Client: What is the target?

Consultant: A CENP-V/GFA domain-containing protein from Sphingomonas, possibly just one domain of it.

Client: The target sequence is MSGLTASCACGAVTVTVPRRPDYINDCNCSLCTKLGTTWVYYAPDELIVDETGLDSFVRSDLAEAFLRTFRCAHCGCVTHWRLIRPYDPPRAGVNAQLFEPGVLDGIEVRLVDGRSW

My starting nanobody, numbered sequentially along the chain, is QVQLQESGGGLVQAGGSLRLSCAASGRTDSLNSMGWFRKAPGKEREFVAAINLSYDRTYYADSVKGRFAFSRDNAKNTVYLQMNSLKPEDTAVYYCVAVAFSFGYSKYDDEYYYWGQGTQVTVSS

A model of the two together, with the target as the first chain:
């Protein structure tokens, strides 16, 4: 039982993943900056999460949106995203900020320049 | 689903120029970014340049800024790397790369899913 669990602030939503991620993706684009999110990636079937009743949105400010972002309907914490277009390799993202302090210690942070993208 | 074919490599004297081409085929409408990496003998694979296919913005490794220019034609299926003022240290196999989506440009080769076979560039002194 070596899985890791991320939780929203109120505890209503948990996302369980099977292992520590290889890196944390820290994107400086306007949405990620405004949300305060960083991301860790897994295959889509590696996320264990009940999406029933979650809020979600698709960015409307891009020429072509490619993911749907989920959040807890009670406390508003952004939890994860799913692709809405087929991509190779397929992946899903979990908000790294929702893991308890220390869980992701020592994992490489990769800065992504989404602002200039 | 996407195939990348490089061309334009060859032997050139230091100070000379080459233009690399990369033709993409298959489901190219799904691509978000294309780029170039290079592998010299005894060195790790190195980021060279990338382009955002939606906005035509280009990004370069520090070692090539001002000497290399990335462009594409209007059909968006072919990209070019104009390499000027070539140095012997630019000698490498150059790989065209592509990915379906990116949150930003990446210097990390594991962010690119599609790879060409490579084209050799040799710069003699």

Which site are we looking at?

Consultant: A stretch of the target's strands, bordered by loops around positions 62–66 and 86–89 and by its C-terminal tail. All structures and binding outcomes here are computed, not measured. Each variant is compared with the parent, the best design so far. Your starting nanobody has no reliable pose, so its contacts are unknown.

Client: Is binding gained or reduced with N32S+A100P+F101N, in CDR1 and CDR3?

Consultant: Reduced, by prediction, and the pose stays uncertain. Stiffening CDR3 or losing an aromatic ring could each hurt.

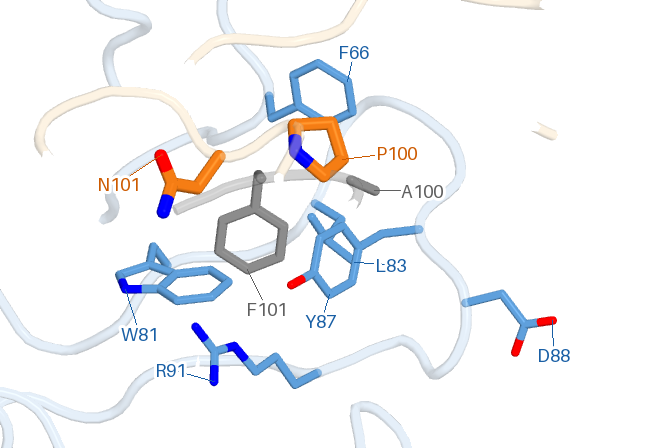
F101N and A100P near target F66, W81 and Y87, with old side chains gray, new ones orange and target residues blue. The close-ups each come from a single predicted structure, whose polar contacts are dashed; the discussion ignores those that don't recur across predictions.

Client: What would you expect from S33A in CDR1 with F103L+Y108S in CDR3?

Consultant: Weaker binding, likely. CDR3 gives up aromatic surface, but without a dependable pose I can't assign blame.

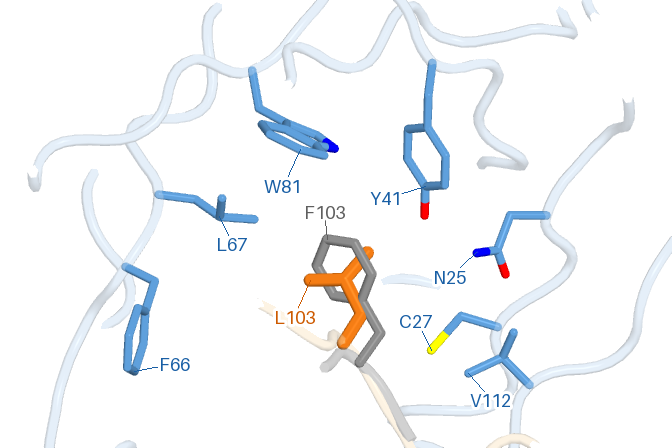
F103L near target Y41, L67 and W81.

Client: Does binding survive N52F+Y59F+D110I, which makes CDR2 and CDR3 more hydrophobic?

Consultant: No, it is predicted to weaken. The added nonpolar surface brings no clear placement.

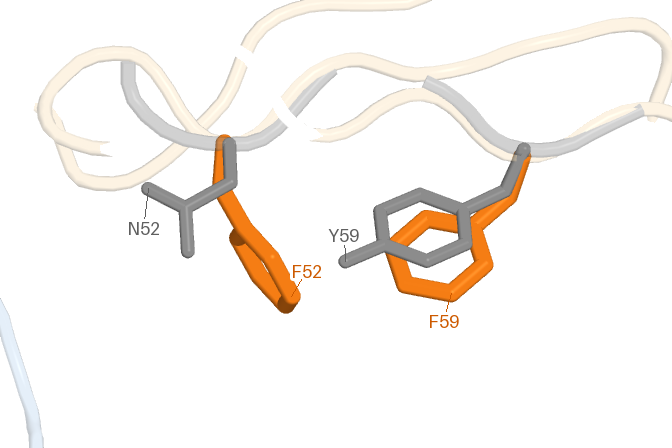
Y59F and N52F, with the old binder overlaid on the new pose and no target residue close enough to draw.

Client: Can I order I51L, in CDR2, without worrying about losing binding?

Consultant: Predicted binding holds about steady, though the pose remains doubtful. The side chains are similar, and we keep the parent.

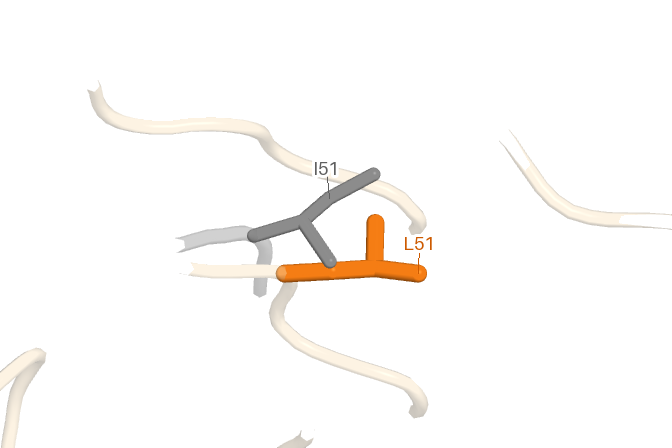
I51L, with no target residue close enough to draw.

Client: Is binding gained or reduced with R57K in CDR2 and Y105R+E111L in CDR3?

Consultant: Reduced, in the model. CDR3 becomes more positive, but no trustworthy contacts connect that to the result.

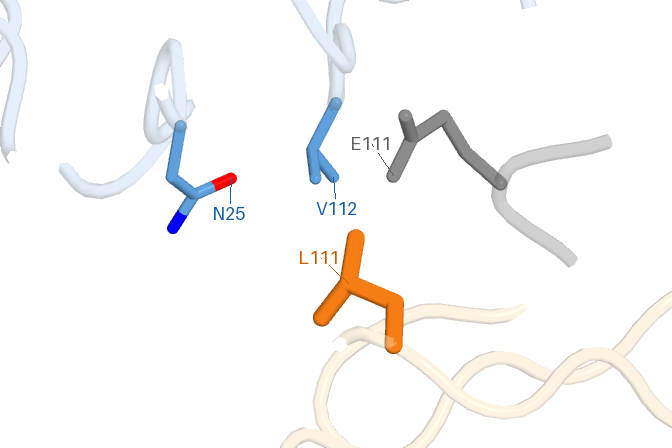
E111L near target N25 and V112, with the old binder overlaid on the new pose.

Client: What would you expect from S33R in CDR1 with Y105L+Y113F in CDR3?

Consultant: Probably weaker binding. The placement is still unresolved, so the cause is too.

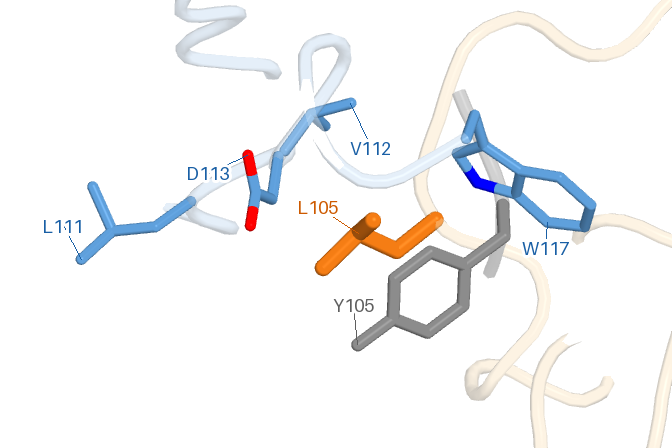
Y105L near target V112, D113 and W117.

Client: Does binding survive D110N alone, in CDR3?

Consultant: No, modelled binding weakens. Asparagine keeps roughly the same shape without the charge, which suggests the acid matters, although no partner can be identified yet.

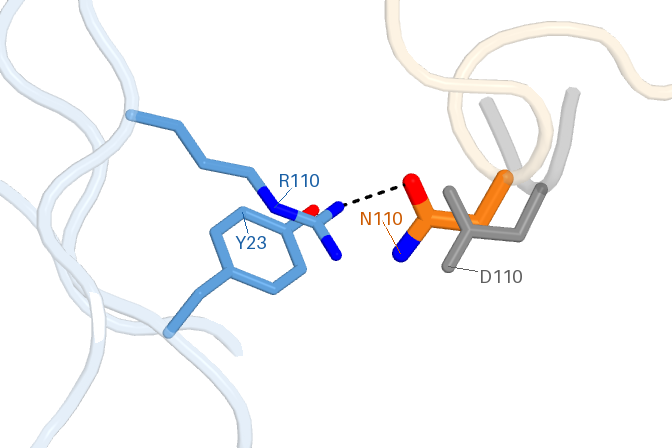
D110N near target Y23 and R110.

Client: Can I safely order N52D+Y55F in CDR2 with Y108K in CDR3?

Consultant: No, binding is expected to drop. The model finds no convincing arrangement to explain why.

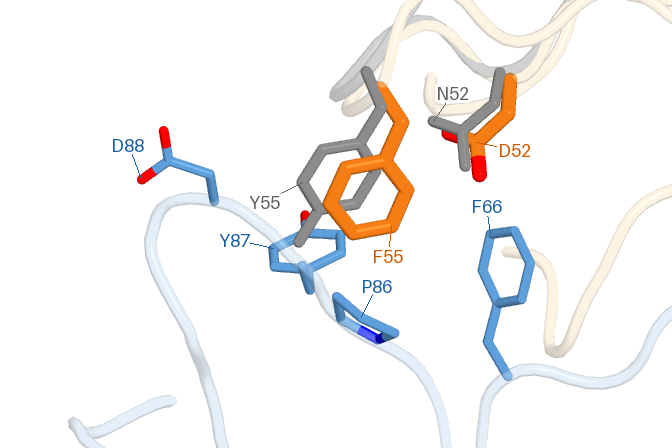
Y55F and N52D near target F66, Y87 and D88, with the old binder overlaid on the new pose.

Client: Is binding gained or reduced with S33T in CDR1 and N52S+R57Q in CDR2?

Consultant: The prediction is reduced. All the new residues are polar, but their contacts are unknown and their effects inseparable.

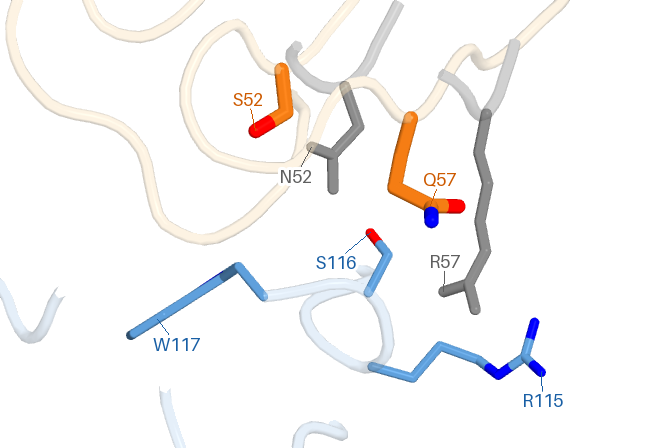
R57Q and N52S near target R115, S116 and W117.

Client: What would you expect from R27E in CDR1 with S102P+Y108N in CDR3?

Consultant: Expect weaker binding, again with an uncertain pose. The charge reversal, the proline or the lost ring could be responsible.

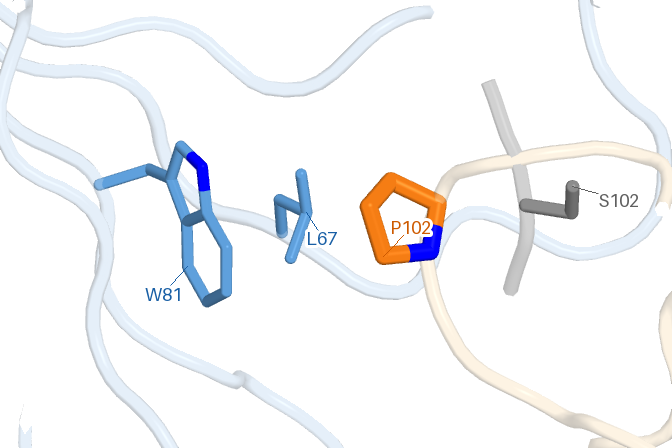
S102P near target L67 and W81, with the old binder overlaid on the new pose.

Client: Does binding survive S30N in CDR1 with G104A+Y114E at CDR3?

Consultant: No, computed binding falls, with no firm contacts to account for it.

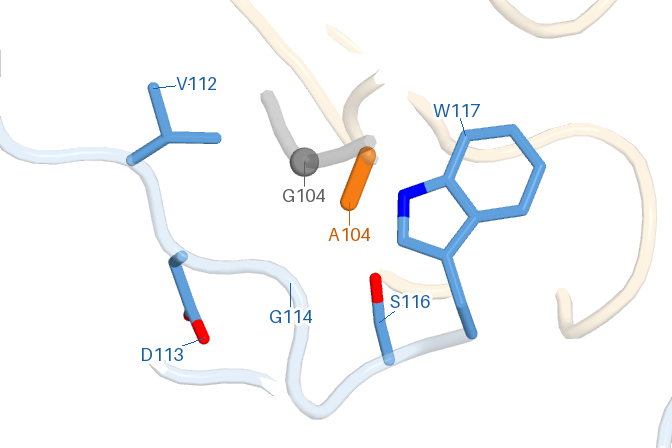
G104A near target D113, G114 and W117.

Client: Can I order S30A in CDR1 with Y105W+S106T in CDR3 without losing binding?

Consultant: Yes, predicted binding improves, and a credible pose appears. Binder W105 lies against target D113, S116 and W117, hydrogen-bonding to S116 and, backbone to backbone, to D113. Binder A30 grazes target Y87, while T106 has no consistent partner. The larger ring may help secure the target's tail, but no substitution is isolated here. This becomes the parent.

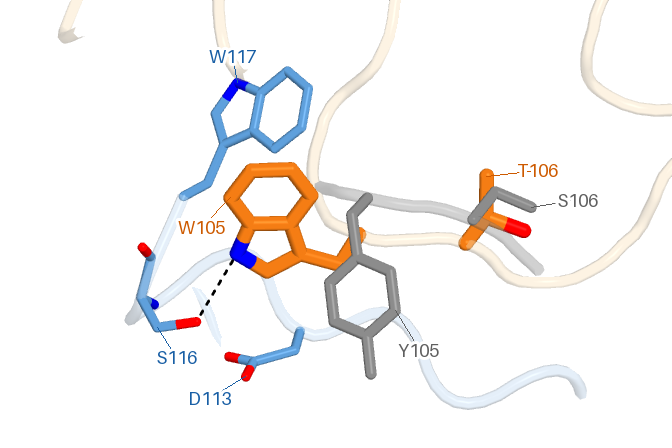
Y105W and S106T near target D113, S116 and W117.

Client: In CDR3, A100 rests against target Y87. Is binding gained or reduced with A100G?

Consultant: Gained, by prediction. G100 only brushes target Y87, D88 and P89. However, binder A30 now sits against Y87 and D88 and forms a backbone hydrogen bond with D88, while binder Y113 loses its contact with D88. Removing the methyl group probably lets this target loop settle closer to CDR1. We carry G100 forward.

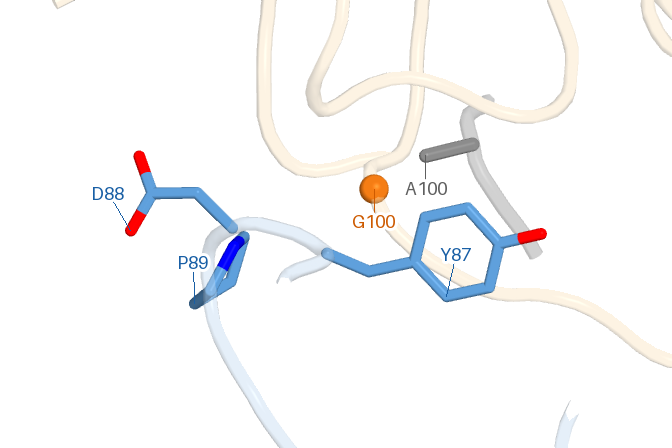
A100G near target Y87, D88 and P89.

Client: N32, in CDR1, also leans on target Y87. What would you expect from N32E?

Consultant: Likely weaker binding. E32 only skims target F66 and W117, and binder A30 loses its hold on target D88. Binder E111 gains a salt bridge to target R91 and binder Y114 meets D88, evidently without compensating. A longer, charged side chain seems poorly suited to these aromatic surroundings, so N32 stays.

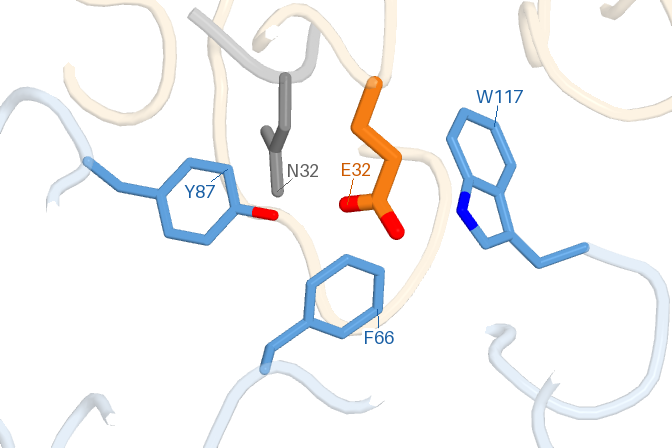
N32E near target F66, Y87 and W117.

Client: S102, in CDR3, contacts target W117 and hydrogen-bonds to it through the backbone. Does binding survive S102P by itself?

Consultant: No, it is predicted to weaken sharply. P102 lies against target F66, L83 and Y87 instead, and binder S33 loses W117 too, although the bridge from binder E111 to target R91 appears again. Proline has no backbone NH and restricts the loop's shape, either of which could loosen the grip on W117. It was also part of an earlier unfavorable variant.

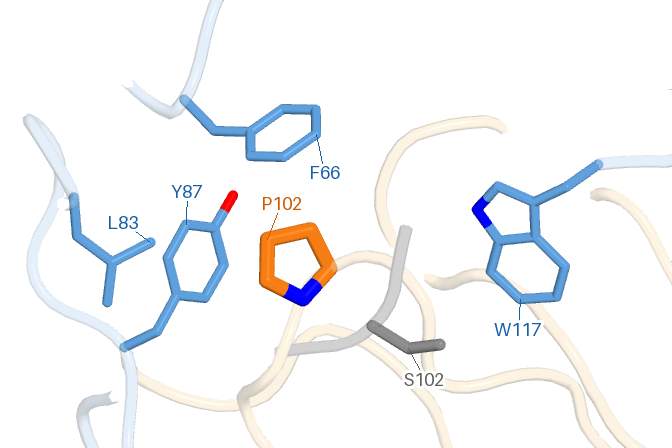
S102P near target F66, L83, Y87 and W117.

Client: W105 touches target D113, S116 and W117, with hydrogen bonds to the first two. Can I order the reversion W105Y without losing binding?

Consultant: Yes, modelled binding is about unchanged. Y105 keeps only the contact with target W117, which suggests that either ring serves and those hydrogen bonds add little. It also cautions against crediting tryptophan alone for the earlier gain. The parent keeps W105.

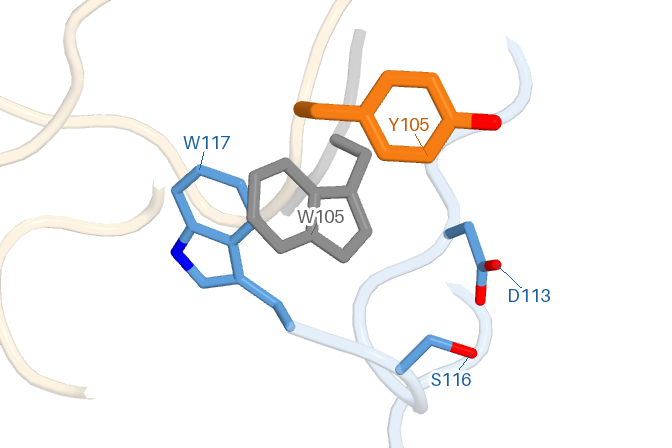
W105Y near target D113, S116 and W117.

Client: In CDR1, D29 has no consistent partner and S33 rests on target W117. In CDR2, Y59 grazes target S116. Is binding gained or reduced with D29S+S33T+Y59G?

Consultant: Gained, by a large predicted margin. T33 keeps the contact with target W117, while S29 and G59 lightly touch target Y87 and W117, respectively. More happens elsewhere: binder S54 and Y55 now meet target F66, binder R57 moves its hydrogen bond from the backbone of target W117 to that of S116, and binder F101 leaves target Y87.

Removing the bulky tyrosine may let CDR2 settle in, and removing an acid may ease repulsion from target D88. Neither idea is isolated, and S33T also appeared in a variant that fared worse. All three substitutions enter the parent.

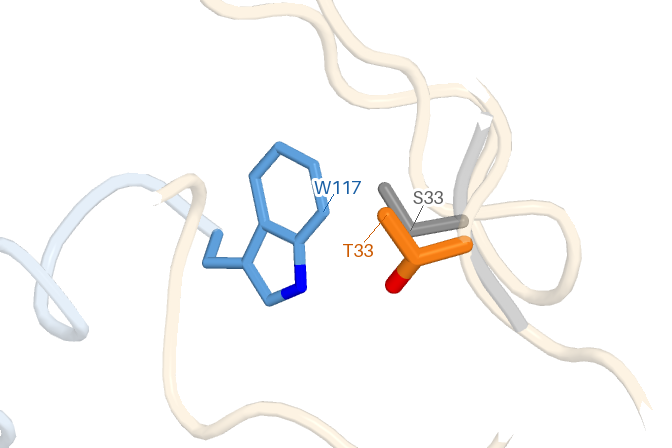
S33T beside target W117.

Client: Now A50, at the edge of CDR2, brushes target W117, G100 shares a backbone hydrogen bond with target D88, and W105 rests on W117. What would you expect from A50W+G100K+W105M?

Consultant: Expect much weaker binding, with a shifted pose. W50 presses on target S116 and W117. K100 contacts target Y87 and forms a salt bridge with D88, while M105 lies against target Y23, N25 and V112. Binder N32, T33 and N52 make new contacts with W117, but binder R27 loses its links to target P86 and D88, and A30 loses Y87.

The extra bulk at 50 and 100 may push CDR1 away from that loop, and the lost ring at 105 may contribute. We keep the parent.

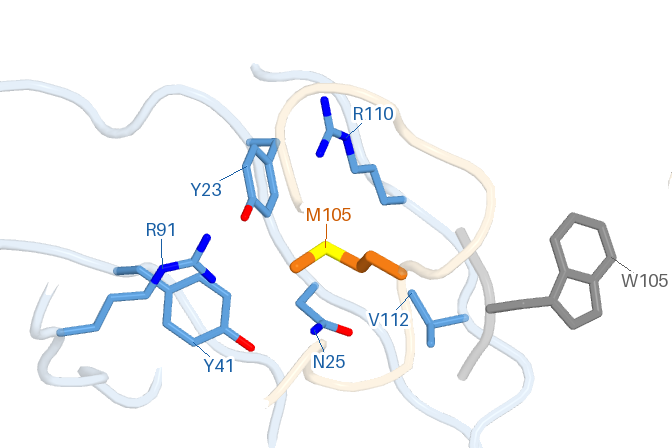
W105M near target Y23, N25 and V112, with the old binder overlaid on the new pose.

Client: Which design is best overall?

Consultant: The one carrying D29S+S30A+S33T+Y59G+A100G+Y105W+S106T. It has a confident modelled interface and far stronger predicted binding than the start.

Its sequence is QVQLQESGGGLVQAGGSLRLSCAASGRTSALNTMGWFRKAPGKEREFVAAINLSYDRTGYADSVKGRFAFSRDNAKNTVYLQMNSLKPEDTAVYYCVAVGFSFGWTKYDDEYYYWGQGTQVTVSS

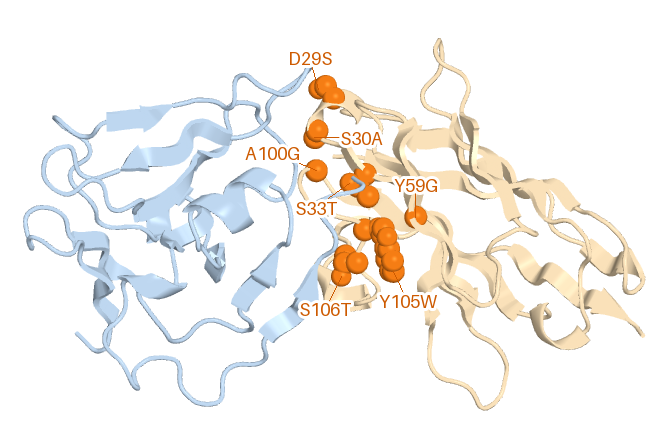
The whole final complex, with the target pale blue, the binder pale orange and side chains that differ from the start as orange spheres.

Client: What does this target want from a binder?

Consultant: The predictions favor aromatic side chains against its hydrophobic face. Binder F101 meets target F66, L67, W81 and L83, and binder F103 reaches target W39, Y41, L67 and W81. Neither was changed alone, so that advice rests mainly on the modelled contacts. Binder S54 and Y55 also cover target F66 and hydrogen-bond to E64.

Around target W117, they favor an aromatic residue at binder 105, supported by binder T33, N52 and R57. Along the target's 86–89 loop, they favor small residues, with binder A30 and G100 making backbone hydrogen bonds to D88. Binder N32 rests on target F66 and Y87, and binder Y113 and Y114 flank D88.

Complementary charges complete the interface. Binder R27 pairs with target D88, and binder D110 and E111 pair with target R110, which may explain the earlier result for D110N.

The predictions argue against proline at binder 102, glutamate at 32 and neutralizing 110, and less certainly against bulk at 50 and 100. Above all, they favor a fit that engages the target's 86–89 loop and W117 together, since new contacts elsewhere do not make up for loosening either one.